The target is a SnoaL-like domain-containing protein from Actinomycetes.

Target sequence: MTITDIPTELHFEVELFYARQQHLLDGGDIPGFTAAFTEDAVFAVRPAALLTGRQAIGEAMSGLVARFAADGITRHHWFGMRHLTHTADGALRVVYYAMVSHTAADGSVTREPSSVVVDELVRAGDGGLLVASRTITPDTVPG

Starting binder sequence: GKFTKEHAEYLRGTLPQFSPEEREEAERLAEKVENGEELTPEEEKRLFEFLYKFVEKYMSKFV

Modelled complex:
Amino acid sequence: MTITDIPTELHFEVELFYARQQHLLDGGDIPGFTAAFTEDAVFAVRPAALLTGRQAIGEAMSGLVARFAADGITRHHWFGMRHLTHTADGALRVVYYAMVSHTAADGSVTREPSSVVVDELVRAGDGGLLVASRTITPDTVPG
Amino acid sequence: GKFTKEHAEYLRGTLPQFSPEEREEAERLAEKVENGEELTPEEEKRLFEFLYKFVEKYMSKFV
């Protein structure tokens, strides 16, 4: 495996994948968002939250989005600084930083502490990218 | 069973947020999963409840 040989084209493909997924989520299209995960995908927030399966991920996201919408809160996900490597089993490992801005109806803005996210991406049968696992480690979590 | 060592790891991650009584029970279930022991249906339900008790808290804050 050549750790430093990620083709520029693959970097762009990954960039477009994340942009699409985040616009779907922030726009409230939860079925579109969840379709980008494998059926048995793992979605975790360390140290204490673990969701398994596309259905569980979709249900959790639907509840979250509905609650923030009811509170009049606009959310944007800010992902950046993506570092790509190939895994030994042929997946694509993506390590990146994430923050979520919350804008209240009165215009006030808050942010949660940033997180480091590790995704494993795999190819679907049609060649498109899917998230097989997403593990979020908030900066406030020790270790 | 249905529960893996990864489930036990995340259950242990919840321990600081439980009451002493809940913590003791959650730790016992984590040990059974780590050891490959089968859980009763009531134990499975209880383990699921522990795993999901804080999902909304973490999701709303960091997702």
């Amino acid at each position: 495996m050549t750790i430093t040989d990620i083709p520029t084209e693959l970097h762009f493909e990954v960039e477009l994948f994340y942009a699409r997924q985040q616009h779907l989520l922030d726009g409230g299209d939860i079925p579109g968002f969840t379709a980008a995960f494998t059926e048995d995908a793992v979605f975790a927030v360390r140290p204490a939250a673990l969701l398994t399966g596309r259905q569980a991920i979709g249900e959790a996201m639907s509840g979250l989005v509905a609650r923030f919408a009811a509170d009049g809160i606009t959310r944007h996900h800010w992902f950046g600084m993506r570092h790509l490597t190939h895994t030994a089993d042929g997946a694509l490992r993506v390590v990146y930083y994430a923050m979520v801005s919350h804008t209240a109806a009165d215009g006030s803005v808050t942010r949660e502490p940033s997180s480091v996210v590790v995704d494993e991406l795999v190819r679907a049968g049609d060649g498109g990218l899917l998230v097989a696992s997403r593990t979020i480690t908030p900066d406030t979590v020790p270790g | 069973g249905k529960f893996t060592k990864e489930h036990a790891e995340y259950l242990r991650g919840t321990l600081p947020q439980f009451s002493p009584e809940e913590r003791e029970e959650a730790e016992r279930l984590a040990e059974k999963v780590e050891n490959g022991e089968e859980l009763t249906p009531e134990e499975e339900k209880r383990l699921f409840e522990f795993l999901y008790k804080f999902v909304e808290k973490y999701m709303s804050k960091f997702v």

All structures and binding effects described here are computed predictions, not measurements.

The predicted binding call for Y10F, made in the starting binder, is a loss. Binder Tyr10, in helix 1, lies against target Ala44 and the stretch from Arg46 to Leu50. Phenylalanine lacks only the hydroxyl, but the mutant cannot be placed reliably on the target, leaving that group's role unclear. The starting design remains the template.

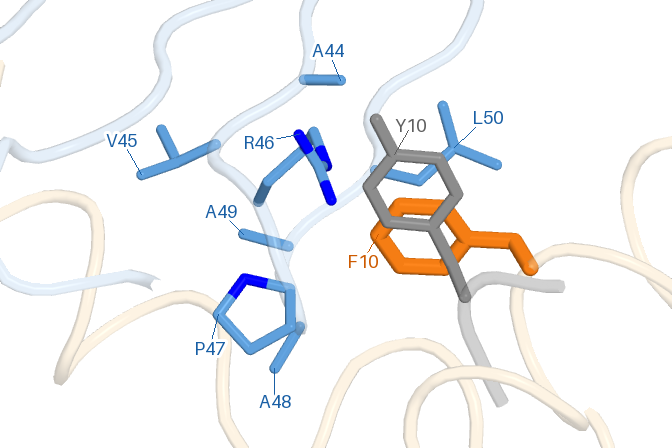
Y10F beside target Ala44 to Leu50, with the old side chain gray, the new one orange and target residues blue. The close-ups each come from a single predicted structure, whose polar contacts are dashed; the text goes by what most predictions agree on, which may be fewer bonds.

With G13S and S60A, the binder is predicted to bind the target less avidly. Binder Gly13 only grazes target Pro47 and Ala48, whereas Ser60 hydrogen-bonds to target Arg67 and contacts Phe68. Removing the Ser60 hydroxyl may be costly, but the mutant has no dependable bound model, and neither replacement is isolated.

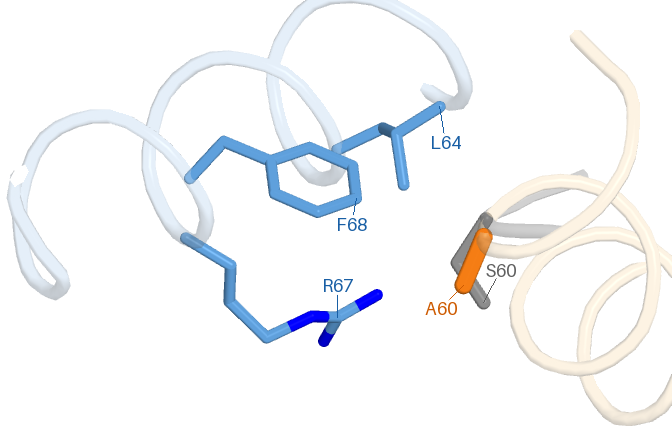
S60A near target Leu64, Arg67 and Phe68.

Summary for Q17E with F62L: a predicted setback. Binder Gln17 scarcely reaches target Ala48, while Phe62, in the C-terminal loop, rests against target Val45 and Pro138. Leucine may fill this nonpolar site less well, although the mutant's placement is uncertain and either replacement could contribute.

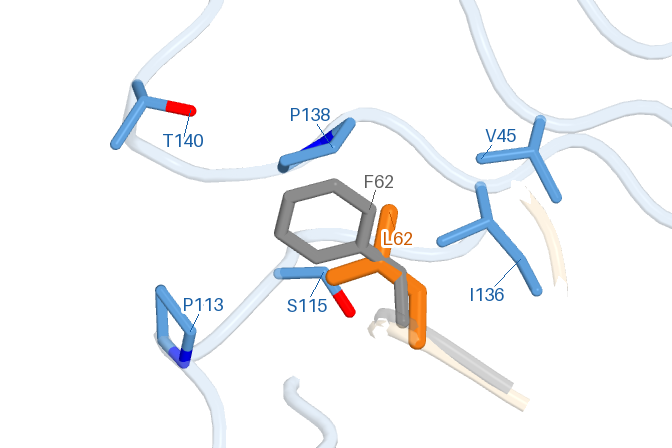
F62L among target Val45, Pro113, Ile136 and Pro138.

The computed call for G13V with K61P is a gain, and this mutant becomes the template. Binder Val13 makes a nonpolar contact with target Pro47, which glycine hardly reached. Binder Pro61 trades lysine's contact with target Glu112 for one with Pro113 and a backbone hydrogen bond to His102. Elsewhere, binder Glu56 gains target Leu64 and binder Met59 gains Val45 and Ala49, while binder Thr14 loses Ala48 and binder Tyr58 loses Val45 and Pro47. Added nonpolar surface and a stiffer loop could both help.

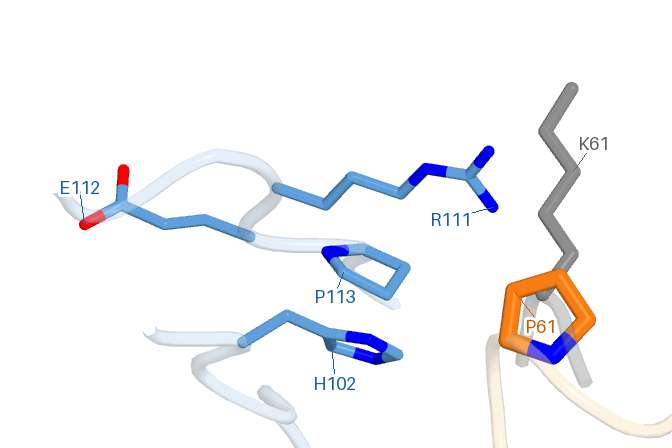
K61P near target His102, Arg111, Glu112 and Pro113.

With F62Q, the binder is expected to bind far less avidly. In the template, binder Phe62 sits among target Pro113, Ile136 and Pro138. The mutant finds no convincing bound position, plausibly because a polar amide suits these hydrophobic neighbours poorly.

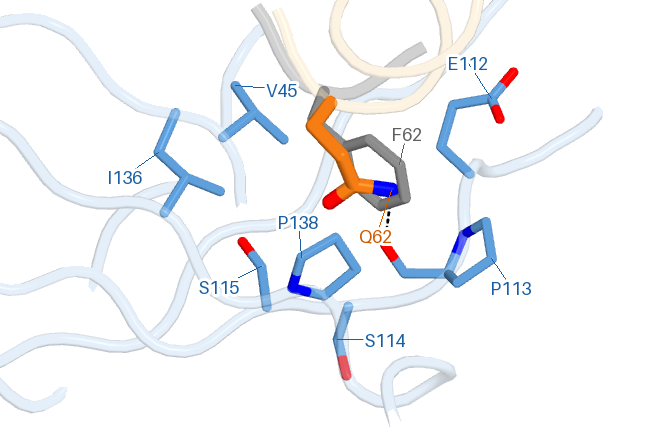
F62Q beside target Val45, Pro113, Ile136 and Pro138.

Summary for F62E: a large predicted setback. A carboxylate replaces the binder ring that contacts target Pro113, Ile136 and Pro138, and no reliable complex emerges. Burying a charge among nonpolar side chains would strip it of water with little compensation.

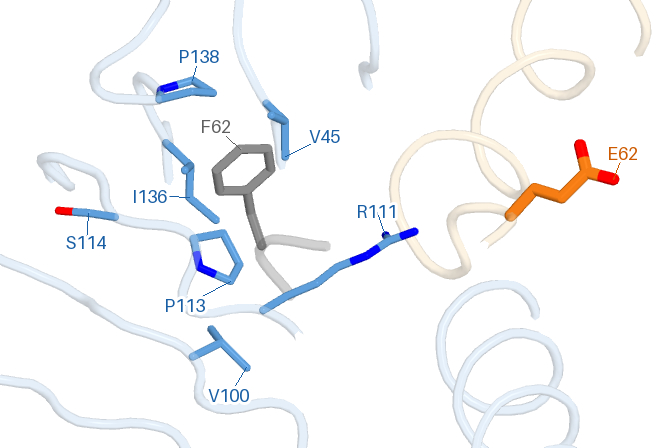
F62E overlaid on the template's pose, near target Val45, Pro113, Ile136 and Pro138.

The modelled binding call for E6Y is a large loss. Binder Glu6, in helix 1, leans on target Leu50. Tyrosine could in principle do likewise, yet the mutant cannot be positioned with confidence. The contacts do not explain so large an effect.

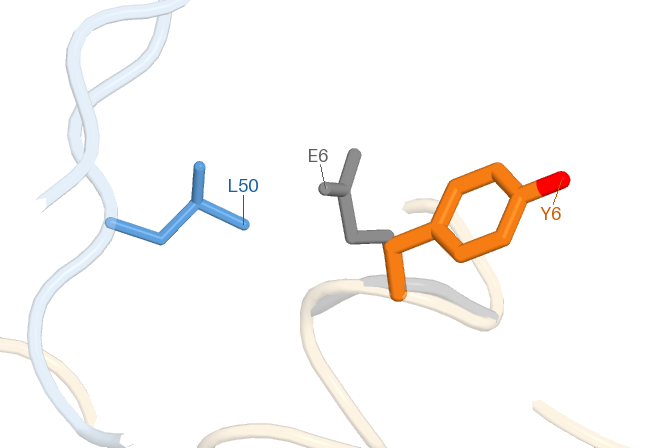
E6Y overlaid on the template's pose, beside target Leu50.

With Y10E and F62Q, the binder is predicted to hold the target much more weakly. The mutant gives up both the Tyr10 ring, which covers target Ala44 and Arg46 to Leu50, and the Phe62 ring, which meets target Pro113, Ile136 and Pro138. Its bound arrangement is unresolved. Because F62Q is already very damaging alone, the share due to Y10E is unknown.

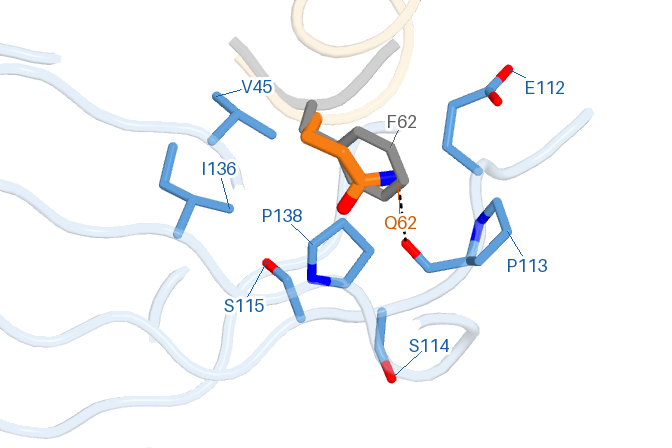
F62Q in the double mutant, near target Val45, Pro113, Ile136 and Pro138.

Summary for Y58F with P61K: a computed setback. Binder Tyr58, in helix 3, touches target Ala48, while binder Pro61 contacts target Pro113 and bonds through its backbone to His102. The mutant has no trustworthy placement. Restoring lysine may loosen the loop, but the missing Tyr58 hydroxyl cannot be assessed separately.

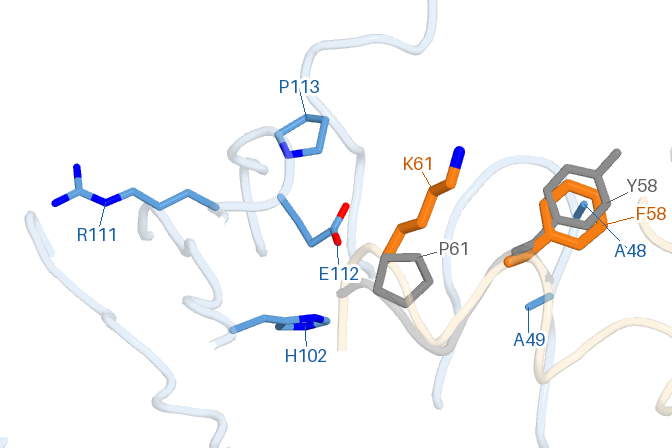
Y58F and P61K with target Ala48, Ala49, His102 and Pro113.

The predicted call for T14Q is a loss. Binder Thr14, in helix 1, only brushes target Ala48, whereas glutamine hydrogen-bonds to its backbone, and binder Val13 also gains contact with it. These additions do not account for the result, and they show that a new hydrogen bond need not improve a design.

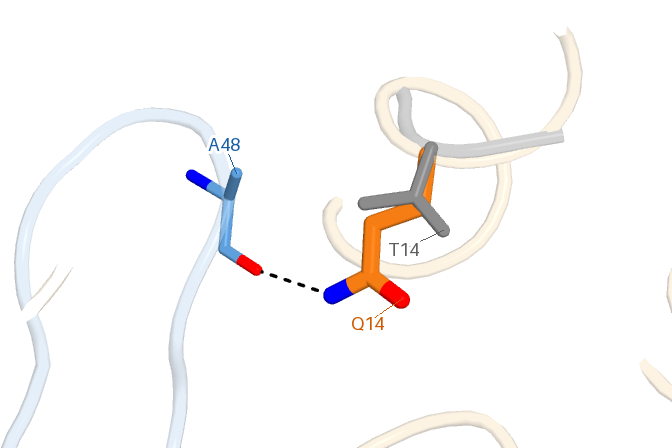
T14Q beside target Ala48.

With P61K alone, the binder is expected to bind less avidly. Binder Pro61 engages target His102 and Pro113, while the lysine mutant has no well-defined bound position. Since Val13 is retained, this reversal isolates a benefit of proline, perhaps from its restriction of the loop backbone.

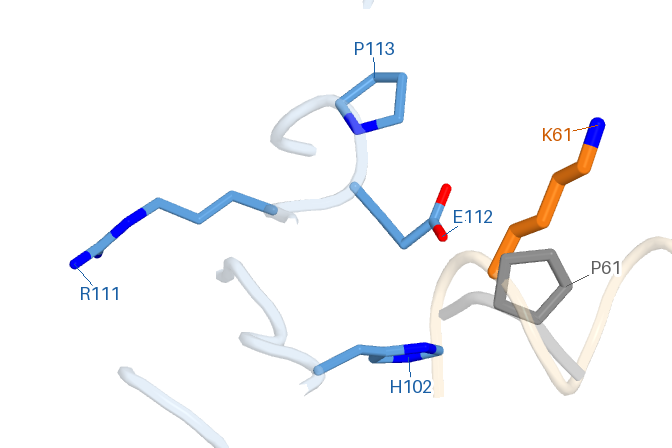
P61K near target His102, Arg111, Glu112 and Pro113.

Summary for A30L: a large predicted improvement, making this mutant the template. Binder position 30 lies in helix 2, where neither alanine nor leucine keeps contact with the target. Elsewhere, binder Val13 and Thr14 gain target Ala48 and binder Tyr52 gains a hydrogen bond to the target Thr52 backbone, while binder Val63 loses a backbone bond to target His77. The effect appears indirect, with leucine possibly improving the binder's own packing and thereby positioning helices 1 and 3.

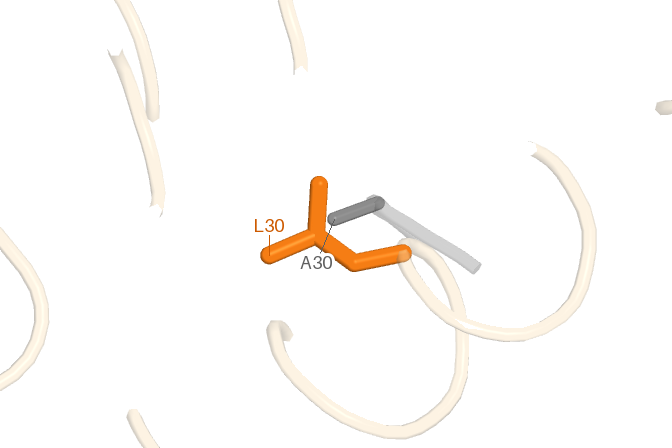
A30L, with no target residue close enough to be drawn.

The computed binding call for Y10H is a large loss. Histidine keeps target Ala48 and Leu50 but gives up Ala44, Arg46, Pro47 and Ala49, suggesting that the smaller, more polar ring covers this stretch poorly. Binder Thr14, Ser60 and Pro61 also lose target Ala48, Phe68 and His102, respectively. New backbone bonds to target Arg75 and a contact with Glu112 evidently do not compensate.

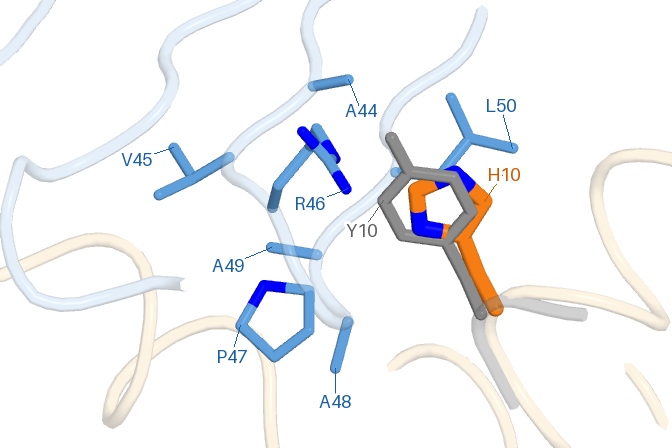
Y10H against target Ala44 to Leu50.

With Y52I and F62D, the binder is predicted to bind far less avidly. Binder Tyr52, in helix 3, contacts target Leu51 and Ala56 and bonds to the Thr52 backbone, while binder Phe62 meets target Val45, Pro113 and Pro138. The mutant yields no credible complex. Aspartate probably suits the nonpolar site as poorly as glutamate does, and the effect of Y52I is not isolated.

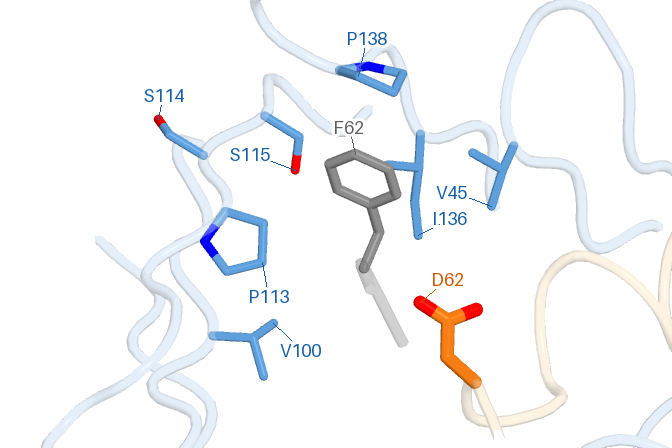
F62D overlaid on the template's pose, near target Val45, Pro113, Ile136 and Pro138.

Summary for Y10F with P61K: a modelled setback. Binder Phe10 retains all of tyrosine's target partners. Binder Lys61, however, only skims target Glu112 and Pro113, where proline contacted Arg111 and Pro113 and bonded to His102. Binder Tyr58 gains contacts with target Val45 and Arg46, including a bond to the latter's backbone, without rescuing the mutant. Each replacement is also unfavorable alone in an earlier template, so both may contribute.

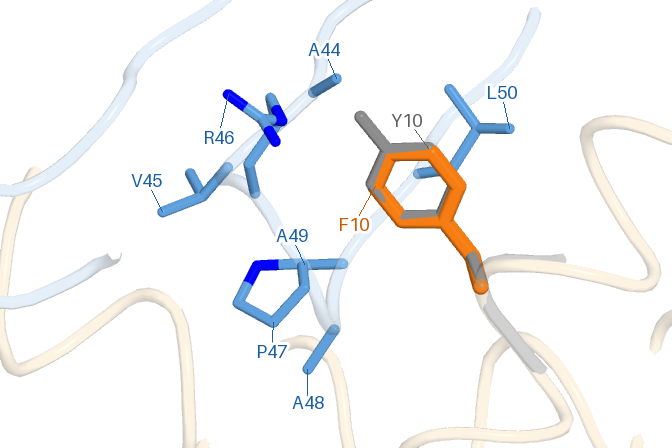
Y10F in the double mutant, against target Ala44 to Leu50.

The predicted call for V55P is a large loss. Binder Val55 contacts target Ala49 and Leu51, and proline keeps only Ala49. Binder Ser60 and Pro61 lose target Phe68 and His102, although binder Met59 gains target Ala60 and Val63 regains its bond to target His77. Lacking a backbone amide hydrogen, proline probably distorts helix 3 here.

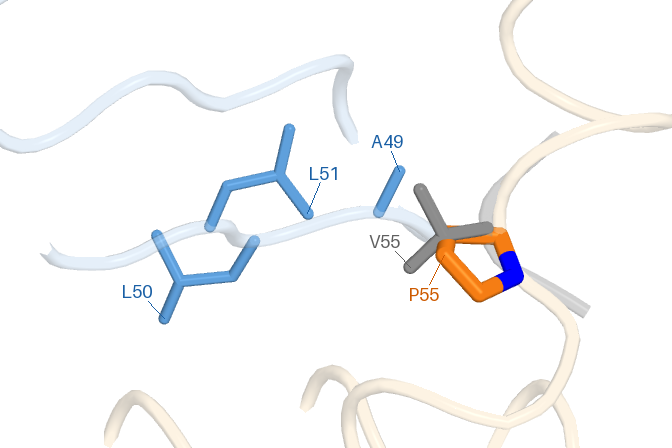
V55P beside target Ala49, Leu50 and Leu51.

With Q17E and M59L, the binder is expected to bind more avidly, and both replacements enter the template. Binder position 17 has no persistent target contact before or after. Leu59, in helix 3, retains target Phe43, Ala49 and Leu51 and exchanges Val45 for Leu64. The backbones of binder Ser60 and Pro61 now bond to target Arg75, and Pro61 meets target Glu112, while their contacts with target Phe68, His102 and Arg111 lapse. Branched leucine may fit this hydrophobic patch better, but a contribution from the new charge cannot be excluded.

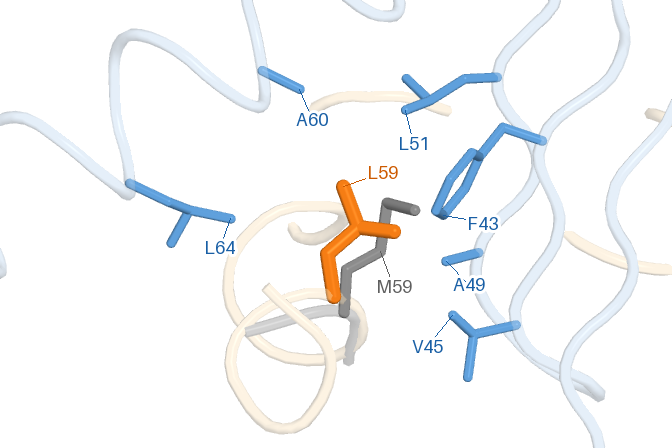
M59L among target Phe43, Val45, Ala49, Leu51 and Leu64.

Summary for Y52F with E56K: a predicted setback. Binder Phe52 keeps target Leu51 but loses Ala56 and the hydrogen bond to the Thr52 backbone. Binder Lys56 still touches target Leu64 but cannot form glutamate's salt bridge with the positively charged Arg67. Either lost polar interaction could explain the result, despite a new contact between binder Val63 and target Phe68.

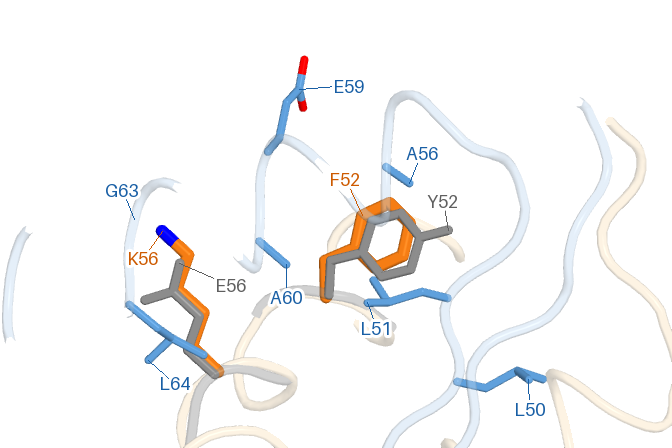
Y52F and E56K near target Leu51, Ala56 and Leu64.

The best design carries G13V, Q17E, A30L, M59L and K61P. Its interface is modelled with confidence, and it is predicted to bind far better than the starting binder.

Final binder sequence: GKFTKEHAEYLRVTLPEFSPEEREEAERLLEKVENGEELTPEEEKRLFEFLYKFVEKYLSPFV

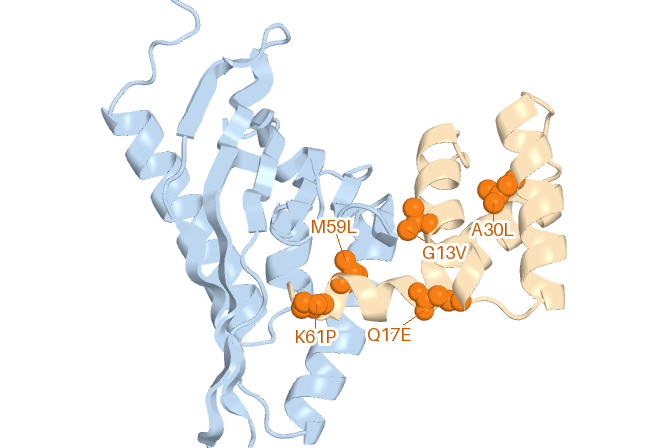
The final complex, with the target pale blue, the binder pale orange and side chains that differ from the start as orange spheres.

The predictions favor a binder that covers the target's largely nonpolar stretch from Phe43 to Leu51. On binder helix 1, tyrosine is preferred at position 10 over phenylalanine or histidine, supported by Glu6 and His7 against target Leu50 and by Val13 and Thr14 against target Ala48. On helix 3, binder Val55 and Leu59 supply aliphatic contacts to target Ala49 and Leu51. Beside them, the favored pairing is Tyr52, bonding to the target Thr52 backbone, with an acidic Glu56 opposite target Arg67.

In the binder's terminal loop, the predictions favor proline at 61 and phenylalanine at 62, with the aromatic ring against target Val45, Ile136 and Pro138 and the loop backbone bonded to target Arg75 and His77. They also strongly favor leucine over alanine at binder position 30, outside the interface. They disfavor polar or acidic side chains at 62, proline within helix 3 at 55, tyrosine at 6, glutamine at 14 and lysine at 61.